# A two-helix minibinder against a hemerythrin

The starting design is a 66-residue minibinder that lays its first helix across a largely helical face of a hemerythrin from Planctomycetota, with its second helix alongside. All structures and effects on binding described here come from computational prediction, not from experiment.

Target sequence: MQPNEQDRPSAVLKAEHQVILRVLCVLDKLADRIEQGGEFPQKPLAQCVKFFRLFADACHHAKEEDLLFPVLESRGIPRDGGPIGVMLYEHQVARGLTRDMADALNAVGADAGAQSRFLRAARQYHELLTQHIFKEDNVLFNMGDRVLNPEDQSTMASRFCEVNCRVFEGKRREELSRIADDLESDCGDA

Starting binder: DEEEEEERFELFIKMFILAFMRLDRLFRALPRARRDRGRDRYREIYERVRAVIEMVEYIFRERDER

The two are predicted to dock like this:
Amino acid sequence: MQPNEQDRPSAVLKAEHQVILRVLCVLDKLADRIEQGGEFPQKPLAQCVKFFRLFADACHHAKEEDLLFPVLESRGIPRDGGPIGVMLYEHQVARGLTRDMADALNAVGADAGAQSRFLRAARQYHELLTQHIFKEDNVLFNMGDRVLNPEDQSTMASRFCEVNCRVFEGKRREELSRIADDLESDCGDA
Amino acid sequence: DEEEEEERFELFIKMFILAFMRLDRLFRALPRARRDRGRDRYREIYERVRAVIEMVEYIFRERDER
């Protein structure tokens, strides 16, 4: 394997998608347990929401919105009426759903409807992000790799490194990524 | 010539955009009440546009190698 292929922007983003999909799977399993009459698992759900707010949104979507999508637009992939507009809209909806989950989580125990609101937002978030990732991984990023020139790729890879080195509420990207491992270890045996 | 190559590239970009937007419309048409079959639904929808996506990607690869 070529050392620089793992640093290619599309490869970085696709690898992050795999981590996001793992946490989405945990979220869905936890939601199933709640619907089947189980106790509301406050702590693992809070970890899911933290992961989505920081790893998926503050780090991953920020690279797409601030770095990838503008360059794709400059190379002919349209925003209005096109793929970039769809992706940006879905990011906004996902961000709203993450907020809805966080708010519902904080209201559990004080508001009788909070568990139901959490479940609705969680299911919508899972469906939205799963479809979103599928479109990016199988079409948009492949198209992107065809329209971006080597300078675009090199410059963006450098800018990705800058974002990846940021601290997100006291956590590095690698620490946020480890949340997926912790959730699977703690929740996978049930 | 260079003008013909640019026109073919623009056409290929338009074809990719159309494939993406068709996939998006097909996803939006999925019944929400059928969540537990999501993986099969995504695969089925992808298969409906897969031939177009693969053809465009193949043509792109051939262009890059020329």

At the centre, the binder's Phe20 rests among the target's Pro83, Val86, Met87, Lys135, Val139 and Leu140. To one side, binder residues Phe9, Ile13 and Phe16 cover the target around Met143 and Val147. To the other, the binder's Asp24 forms a salt bridge with target Lys135, and its Phe27 meets target Gln131, Phe134 and Lys135. Each step changes a few binder residues in the best design so far and is compared with that design.

## The binder's first helix near target Val86 and Gln131

The first step changes methionine 21 to tyrosine, phenylalanine 27 to glutamine and arginine 61 to tryptophan, which together appear to have no effect on predicted binding. Tyr21 hydrogen-bonds to the backbone of target Gly82 but leaves Pro83. Gln27 trades contact with target Phe134 for hydrogen bonds to Gln131 and Lys135, while position 61 stays peripheral. Polar gains may offset nonpolar losses, and the starting design is retained.

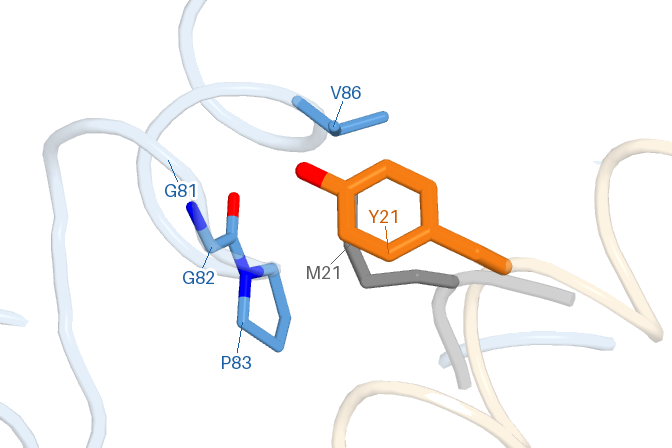
Methionine 21 to tyrosine, with the old side chain gray, the new one orange, and target Gly82, Pro83 and Val86 blue. In every panel, a dashed line is a polar contact in that particular model; the text goes by what most predictions agree on, which may be fewer bonds.

The variant with proline 31 to arginine and phenylalanine 60 to glutamine is predicted to perform better against the target. Pro31 had no steady contact, whereas Arg31 lies along target Glu127 and hydrogen-bonds to Gln131. Gln60 only grazes target Asn142 and the Arg146 that Phe60 had leaned against. The binder shifts, and its Arg34 gains a salt bridge with target Glu127. Replacing proline may also steady the helix, though neither change is isolated. Both are carried forward.

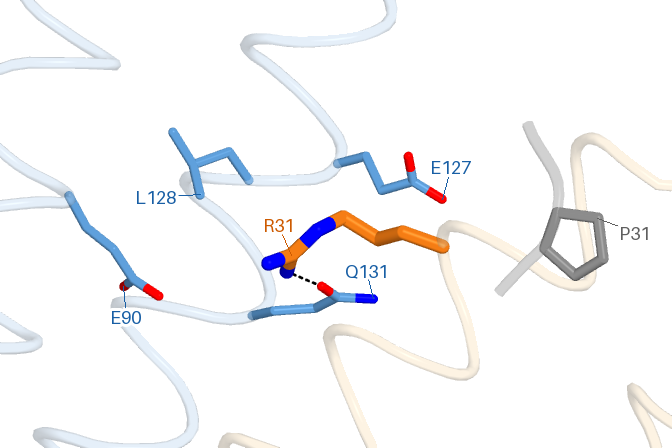
Proline 31 to arginine near target Glu127 and Gln131, with the old binder laid onto the new pose.

From phenylalanine 27 to tryptophan and aspartate 64 to serine, no effect on affinity is expected. The larger ring meets the same target residues, Gln131, Phe134 and Lys135, while Ser64 gives up a salt bridge with target Arg146. Position 27 seems to have spare room, but neither change is kept.

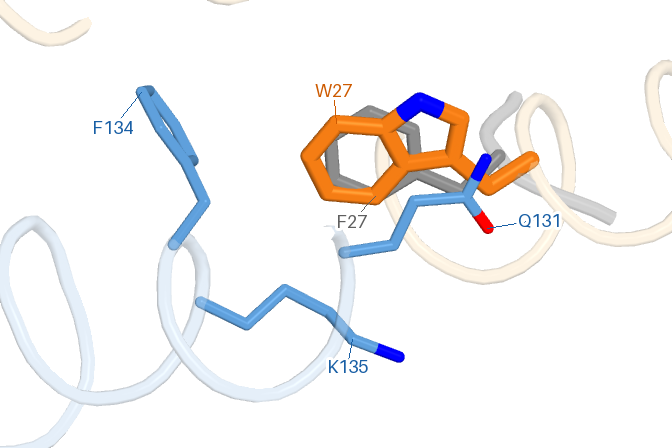
Phenylalanine 27 to tryptophan beside target Gln131, Phe134 and Lys135.

With phenylalanine 16 to valine and methionine 21 to histidine, the predicted affinity stays where it was. Valine still reaches target Met143, suggesting that position 16 needs no ring. His21 keeps target Gly82 and Pro83 but loses Val86. The pair is set aside.

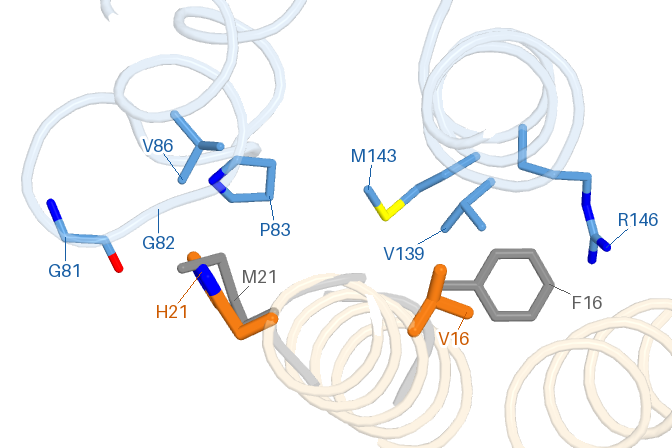
Methionine 21 to histidine and phenylalanine 16 to valine, with target Gly82, Pro83, Val86 and Met143.

Introduced into the binder, leucine 11 to alanine, phenylalanine 27 to aspartate and arginine 35 to serine give a modelled affinity that is conserved. Positions 11 and 35 make no lasting contact. Asp27 leaves target Phe134 and forms a salt bridge with Lys135, though close to the like-charged Glu90. The binder shifts and its Arg31 pairs with that glutamate, perhaps compensating. These changes are not retained.

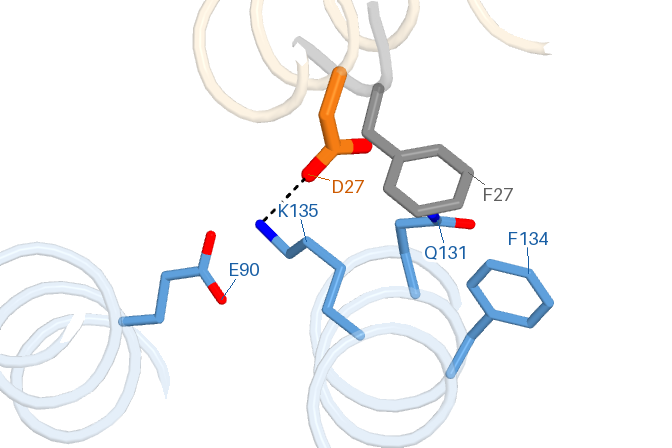
Phenylalanine 27 to aspartate among target Glu90, Gln131, Phe134 and Lys135.

## The central patch and its flanks

With phenylalanine 20 to arginine and arginine 35 to leucine in place, predicted binding falls sharply. The complex can no longer be modelled reliably, and the variant is dropped. Position 35 was away from the target and had accepted serine, so the likelier cause is a charge placed in the mostly nonpolar site of Phe20, next to target Lys135.

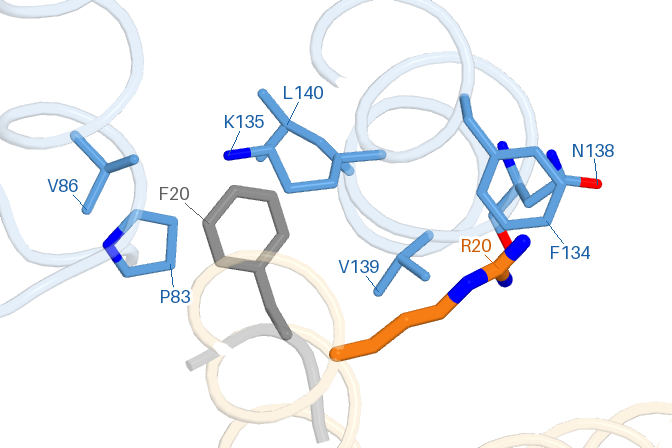
Phenylalanine 20 to arginine, laid onto the earlier design's pose near target Pro83, Val86, Lys135 and Val139.

Changing phenylalanine 16 to tryptophan and leucine 23 to valine appears to leave predicted binding unaltered. Trp16 keeps target Met143 and adds Asn142, while the shorter Val23 keeps target Lys135 but loses Phe134. Position 16 thus seems tolerant of both large and small side chains. Neither change is adopted.

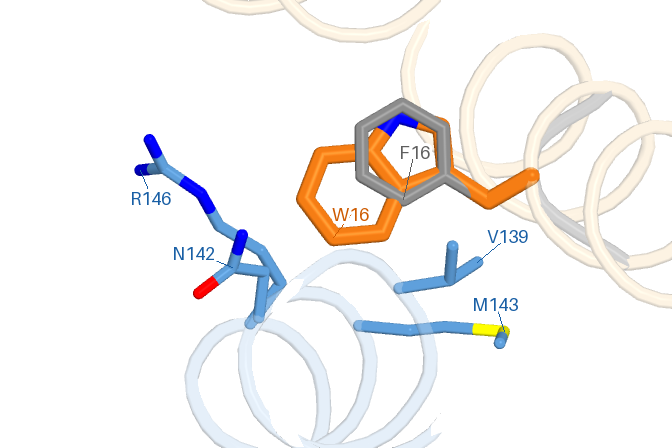
Phenylalanine 16 to tryptophan beside target Asn142 and Met143.

The variant with isoleucine 13 to leucine and phenylalanine 27 to proline is predicted to perform far worse than the best design so far. Ile13 had touched target Met143 and Val147, but no dependable arrangement emerges for the variant, which is discarded. Since position 27 has accepted very different side chains, the probable cause is proline disrupting the helix backbone, though Leu13 cannot be excluded.

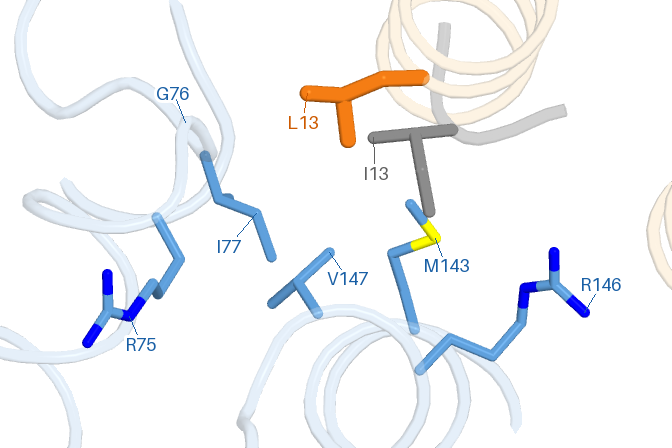
Isoleucine 13 to leucine near target Ile77, Met143 and Val147.

For arginine 31 to phenylalanine, glutamine 60 to glutamate and arginine 63 to asparagine, the expected effect on affinity is nil. Phe31 stays against target Glu127 but loses the hydrogen bond to Gln131. Glu60 gains hydrogen bonds to target Asn142 and Arg146, and Asn63 removes a positive charge beside that arginine. Losses at one end may balance gains at the other, and the set is not kept.

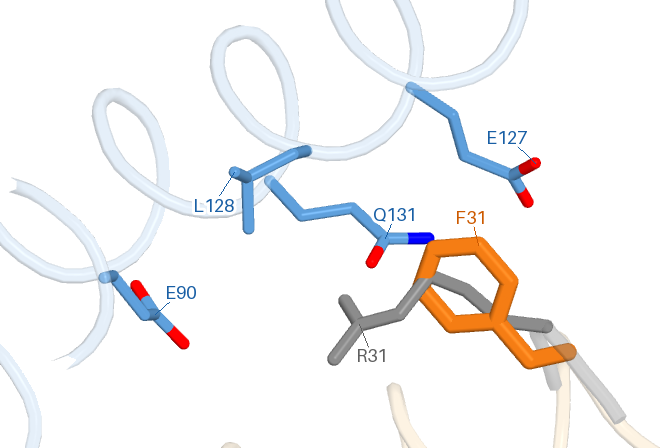
Arginine 31 to phenylalanine beside target Glu127 and Gln131.

With isoleucine 13 to phenylalanine, phenylalanine 16 to alanine and glutamine 60 to glutamate, the predicted affinity rises. Phe13 keeps target Met143 and Val147 and extends to the loop residues Gly76 and Ile77. Ala16 still meets Met143, while Glu60 only brushes target Asn142. The wider nonpolar coverage at position 13, perhaps eased by a smaller neighbour one turn away, is a plausible but unisolated explanation. All three changes are carried forward.

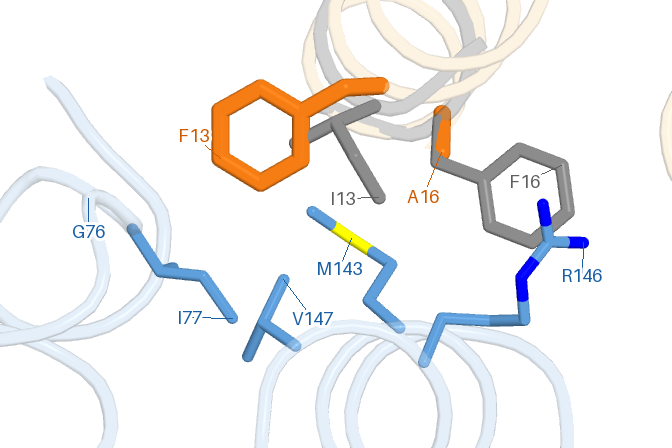
Isoleucine 13 to phenylalanine and phenylalanine 16 to alanine, with target Gly76, Ile77, Met143 and Val147.

## Binder position 20 and the second helix

Introduced together, phenylalanine 20 to tyrosine and glutamate 60 to aspartate give a predicted affinity that is compromised. Tyr20 meets the same target residues as Phe20, Asp60 remains marginal, and the binder's Ile17 loses target Pro83. A hydroxyl may be costly in this mostly nonpolar site, although the contacts show little damage. The pair is rejected.

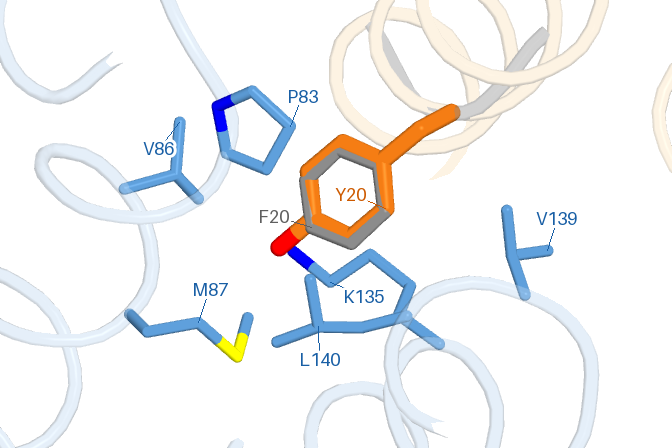
Phenylalanine 20 to tyrosine among target Pro83, Val86, Met87, Val139 and Leu140.

With phenylalanine 20 to serine, glutamate 60 to alanine and arginine 63 to methionine in place, modelled binding falls steeply. No credible complex is obtained, and the changes are dropped. Positions 60 and 63 lie at the rim, so the loss probably stems from serine, which is too small and polar to fill the central site.

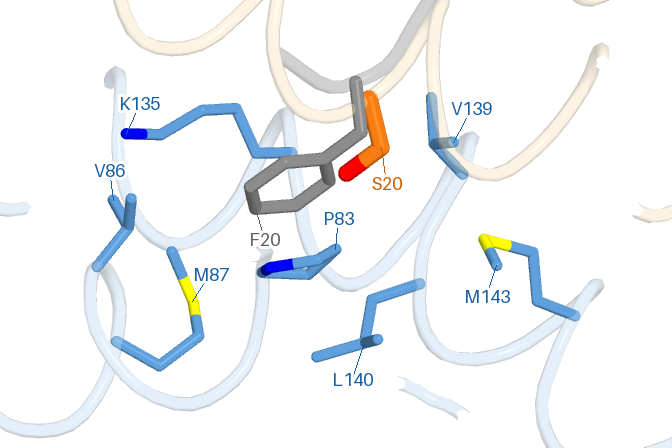
Phenylalanine 20 to serine, laid onto the earlier design's pose near target Val86, Met87, Val139 and Leu140.

Changing phenylalanine 20 to tyrosine and arginine 63 to glutamate appears to impair predicted binding severely. Tyr20 now lacks contact with target Met87, and the binder's Ile17 again loses Pro83. Glu63 removes the like charge beside target Arg146, which would ordinarily help. The recurring tyrosine is therefore suspect, but the contacts do not explain the size of the loss. Neither change is kept.

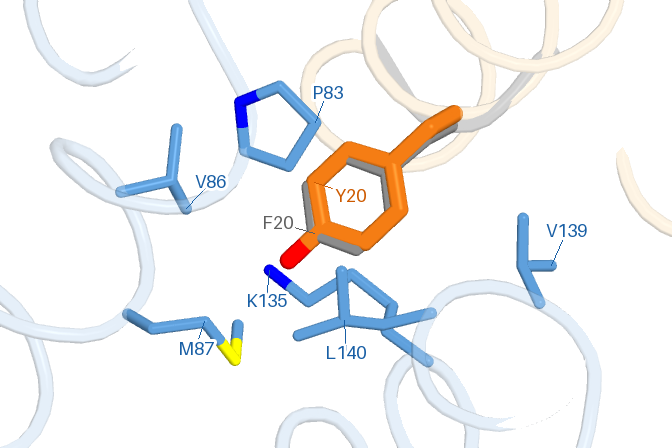
Phenylalanine 20 to tyrosine, with target Pro83, Met87, Lys135 and Val139.

## Along the length of the binder's first helix

The variant with phenylalanine 9 to leucine, leucine 30 to isoleucine and arginine 48 to glutamate is predicted to perform worse than the best design so far. Leu9 loses the contact that the ring made with target Arg146. Position 30 only skims the target, and position 48 stays clear of it. The second helix also loosens, with Ile53 leaving target Phe134 and Arg63 leaving Arg146. These losses may add up, and the variant is set aside.

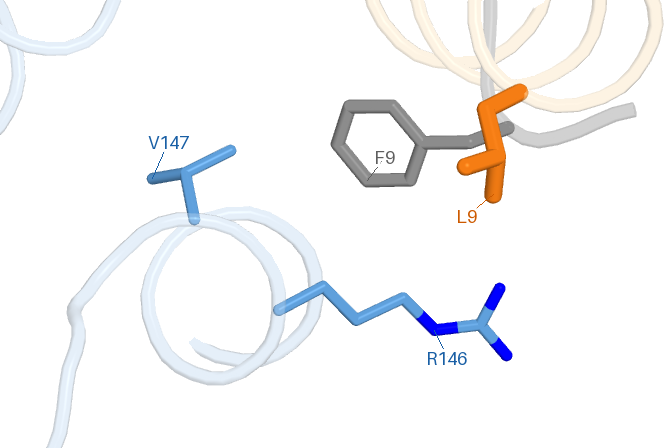
Phenylalanine 9 to leucine near target Arg146 and Val147.

For aspartate 24 to tyrosine and tyrosine 46 to arginine, the expected effect on affinity is beneficial. Asp24 had paired with target Lys135 but sat close to the negative Glu90. Tyr24 gives up the salt bridge, removes that repulsion and lies against target Val86, Glu90 and Lys135. A neutral ring plausibly suits this mixed-charge surface. Position 46 has no steady contact before or after, though an indirect contribution is possible. Both changes are carried forward.

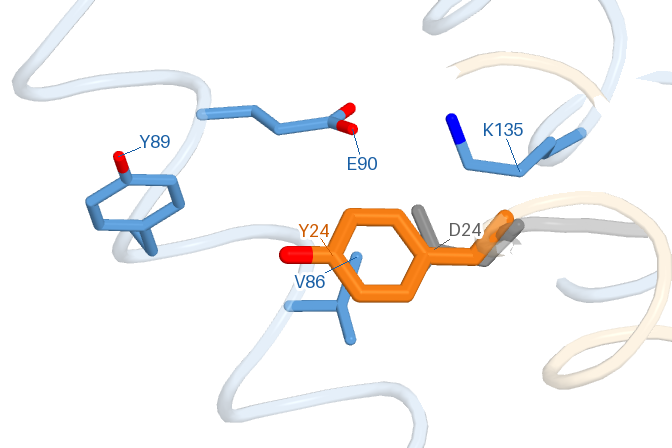
Aspartate 24 to tyrosine among target Val86, Tyr89, Glu90 and Lys135.

With phenylalanine 27 to asparagine and tyrosine 42 to asparagine, the predicted affinity falls. Asn27 keeps target Gln131 and hydrogen-bonds to Lys135 but loses Phe134, while position 42 is off the interface. Glutamine and aspartate also lost Phe134 without net cost, so the ring may matter more in this later design, or Asn42 may weaken the fold. The pair is not retained.

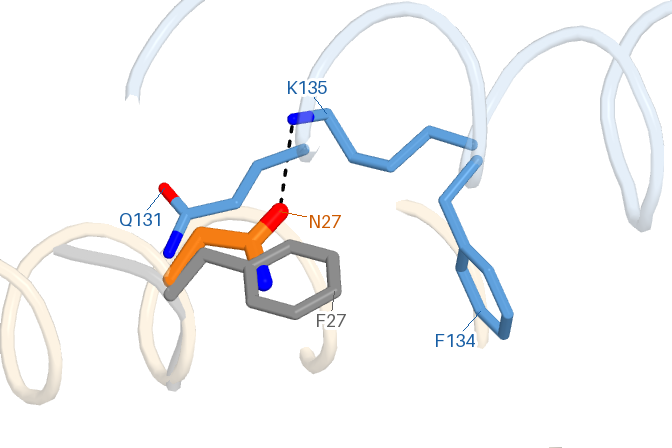
Phenylalanine 27 to asparagine beside target Gln131, Phe134 and Lys135.

Introduced into the binder, phenylalanine 12 to methionine, isoleucine 17 to tryptophan and arginine 63 to tyrosine give a computed affinity that is badly compromised. The binder's placement becomes uncertain, and the variant is discarded. Ile17 had fitted against target Pro78, Pro83 and Met143, where tryptophan may be too bulky. The other changes both neighbour target Arg146 and could contribute.

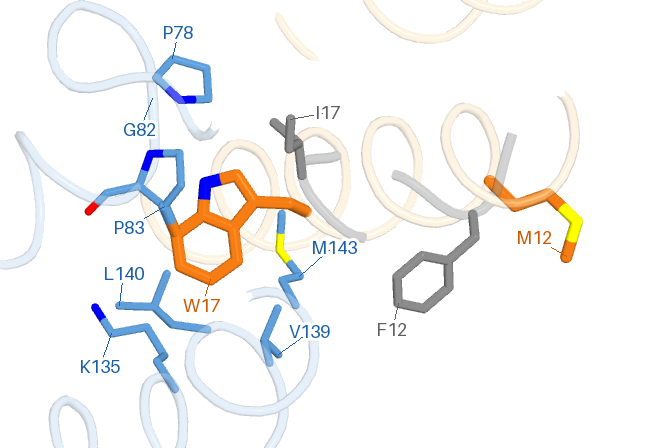
Isoleucine 17 to tryptophan and phenylalanine 12 to methionine, with target Pro78, Pro83 and Met143.

With phenylalanine 27 to asparagine and leucine 30 to isoleucine in place, predicted binding falls markedly. Asn27 touches only target Gln131, and Ile30 remains peripheral. The binder's Arg31 also loses its side-on contact with Gln131, and its Ile17 leaves target Pro83. Both new residues favour helices less than those they replace, which may add to the lost contacts. Neither is kept.

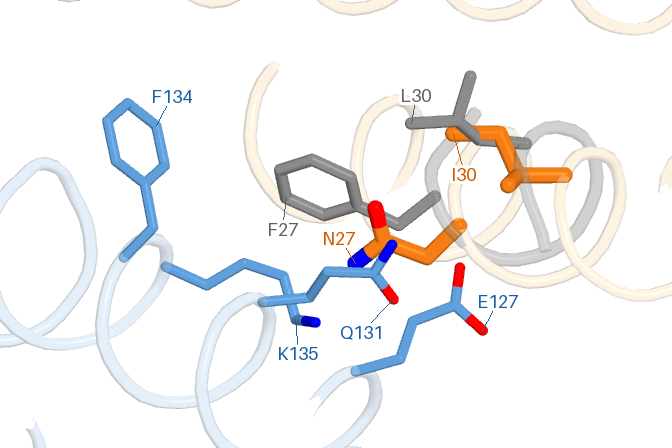
Phenylalanine 27 to asparagine and leucine 30 to isoleucine, with target Glu127, Gln131, Phe134 and Lys135.

## What the target asks of a binder

The best design overall differs from the start by Phe13, Ala16, Tyr24, Arg31, Arg46 and Glu60. It is predicted to bind far better, with a confidently modelled interface.

Final binder: DEEEEEERFELFFKMAILAFMRLYRLFRALRRARRDRGRDRYREIRERVRAVIEMVEYIERERDER

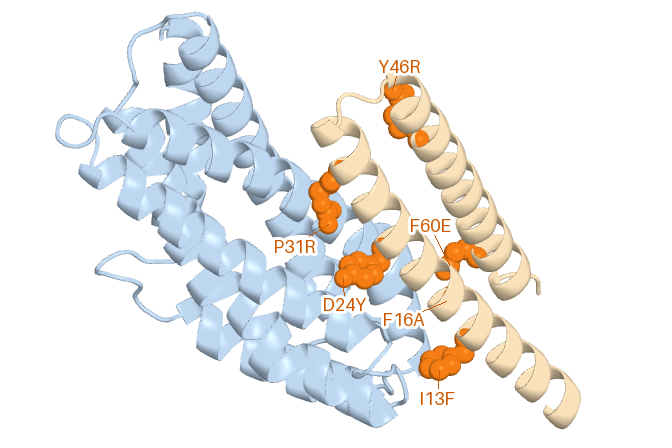
The whole final complex, with the target pale blue, the binder pale orange and side chains that differ from the start as orange spheres.

The predictions favour a continuous helix with a nonpolar centre. Phenylalanine at binder position 20 fills the site around target Val86, Met87, Val139 and Leu140, with isoleucine at 17 beside it. They favour an aromatic ring at 13 reaching the target's loop, and a neutral ring at 24 between target Glu90 and Lys135. Rings at 9 and 12 flank target Arg146, phenylalanine at 27 covers Phe134, and arginines at 31 and 34 engage Gln131 and Glu127. Positions 16 and 21 appear more permissive.

The predictions argue against charged, small or hydroxyl-bearing residues at 20, proline or asparagine at 27, great bulk at 17, and possibly isoleucine at 30. Because every change came with others, each of these preferences remains an inference.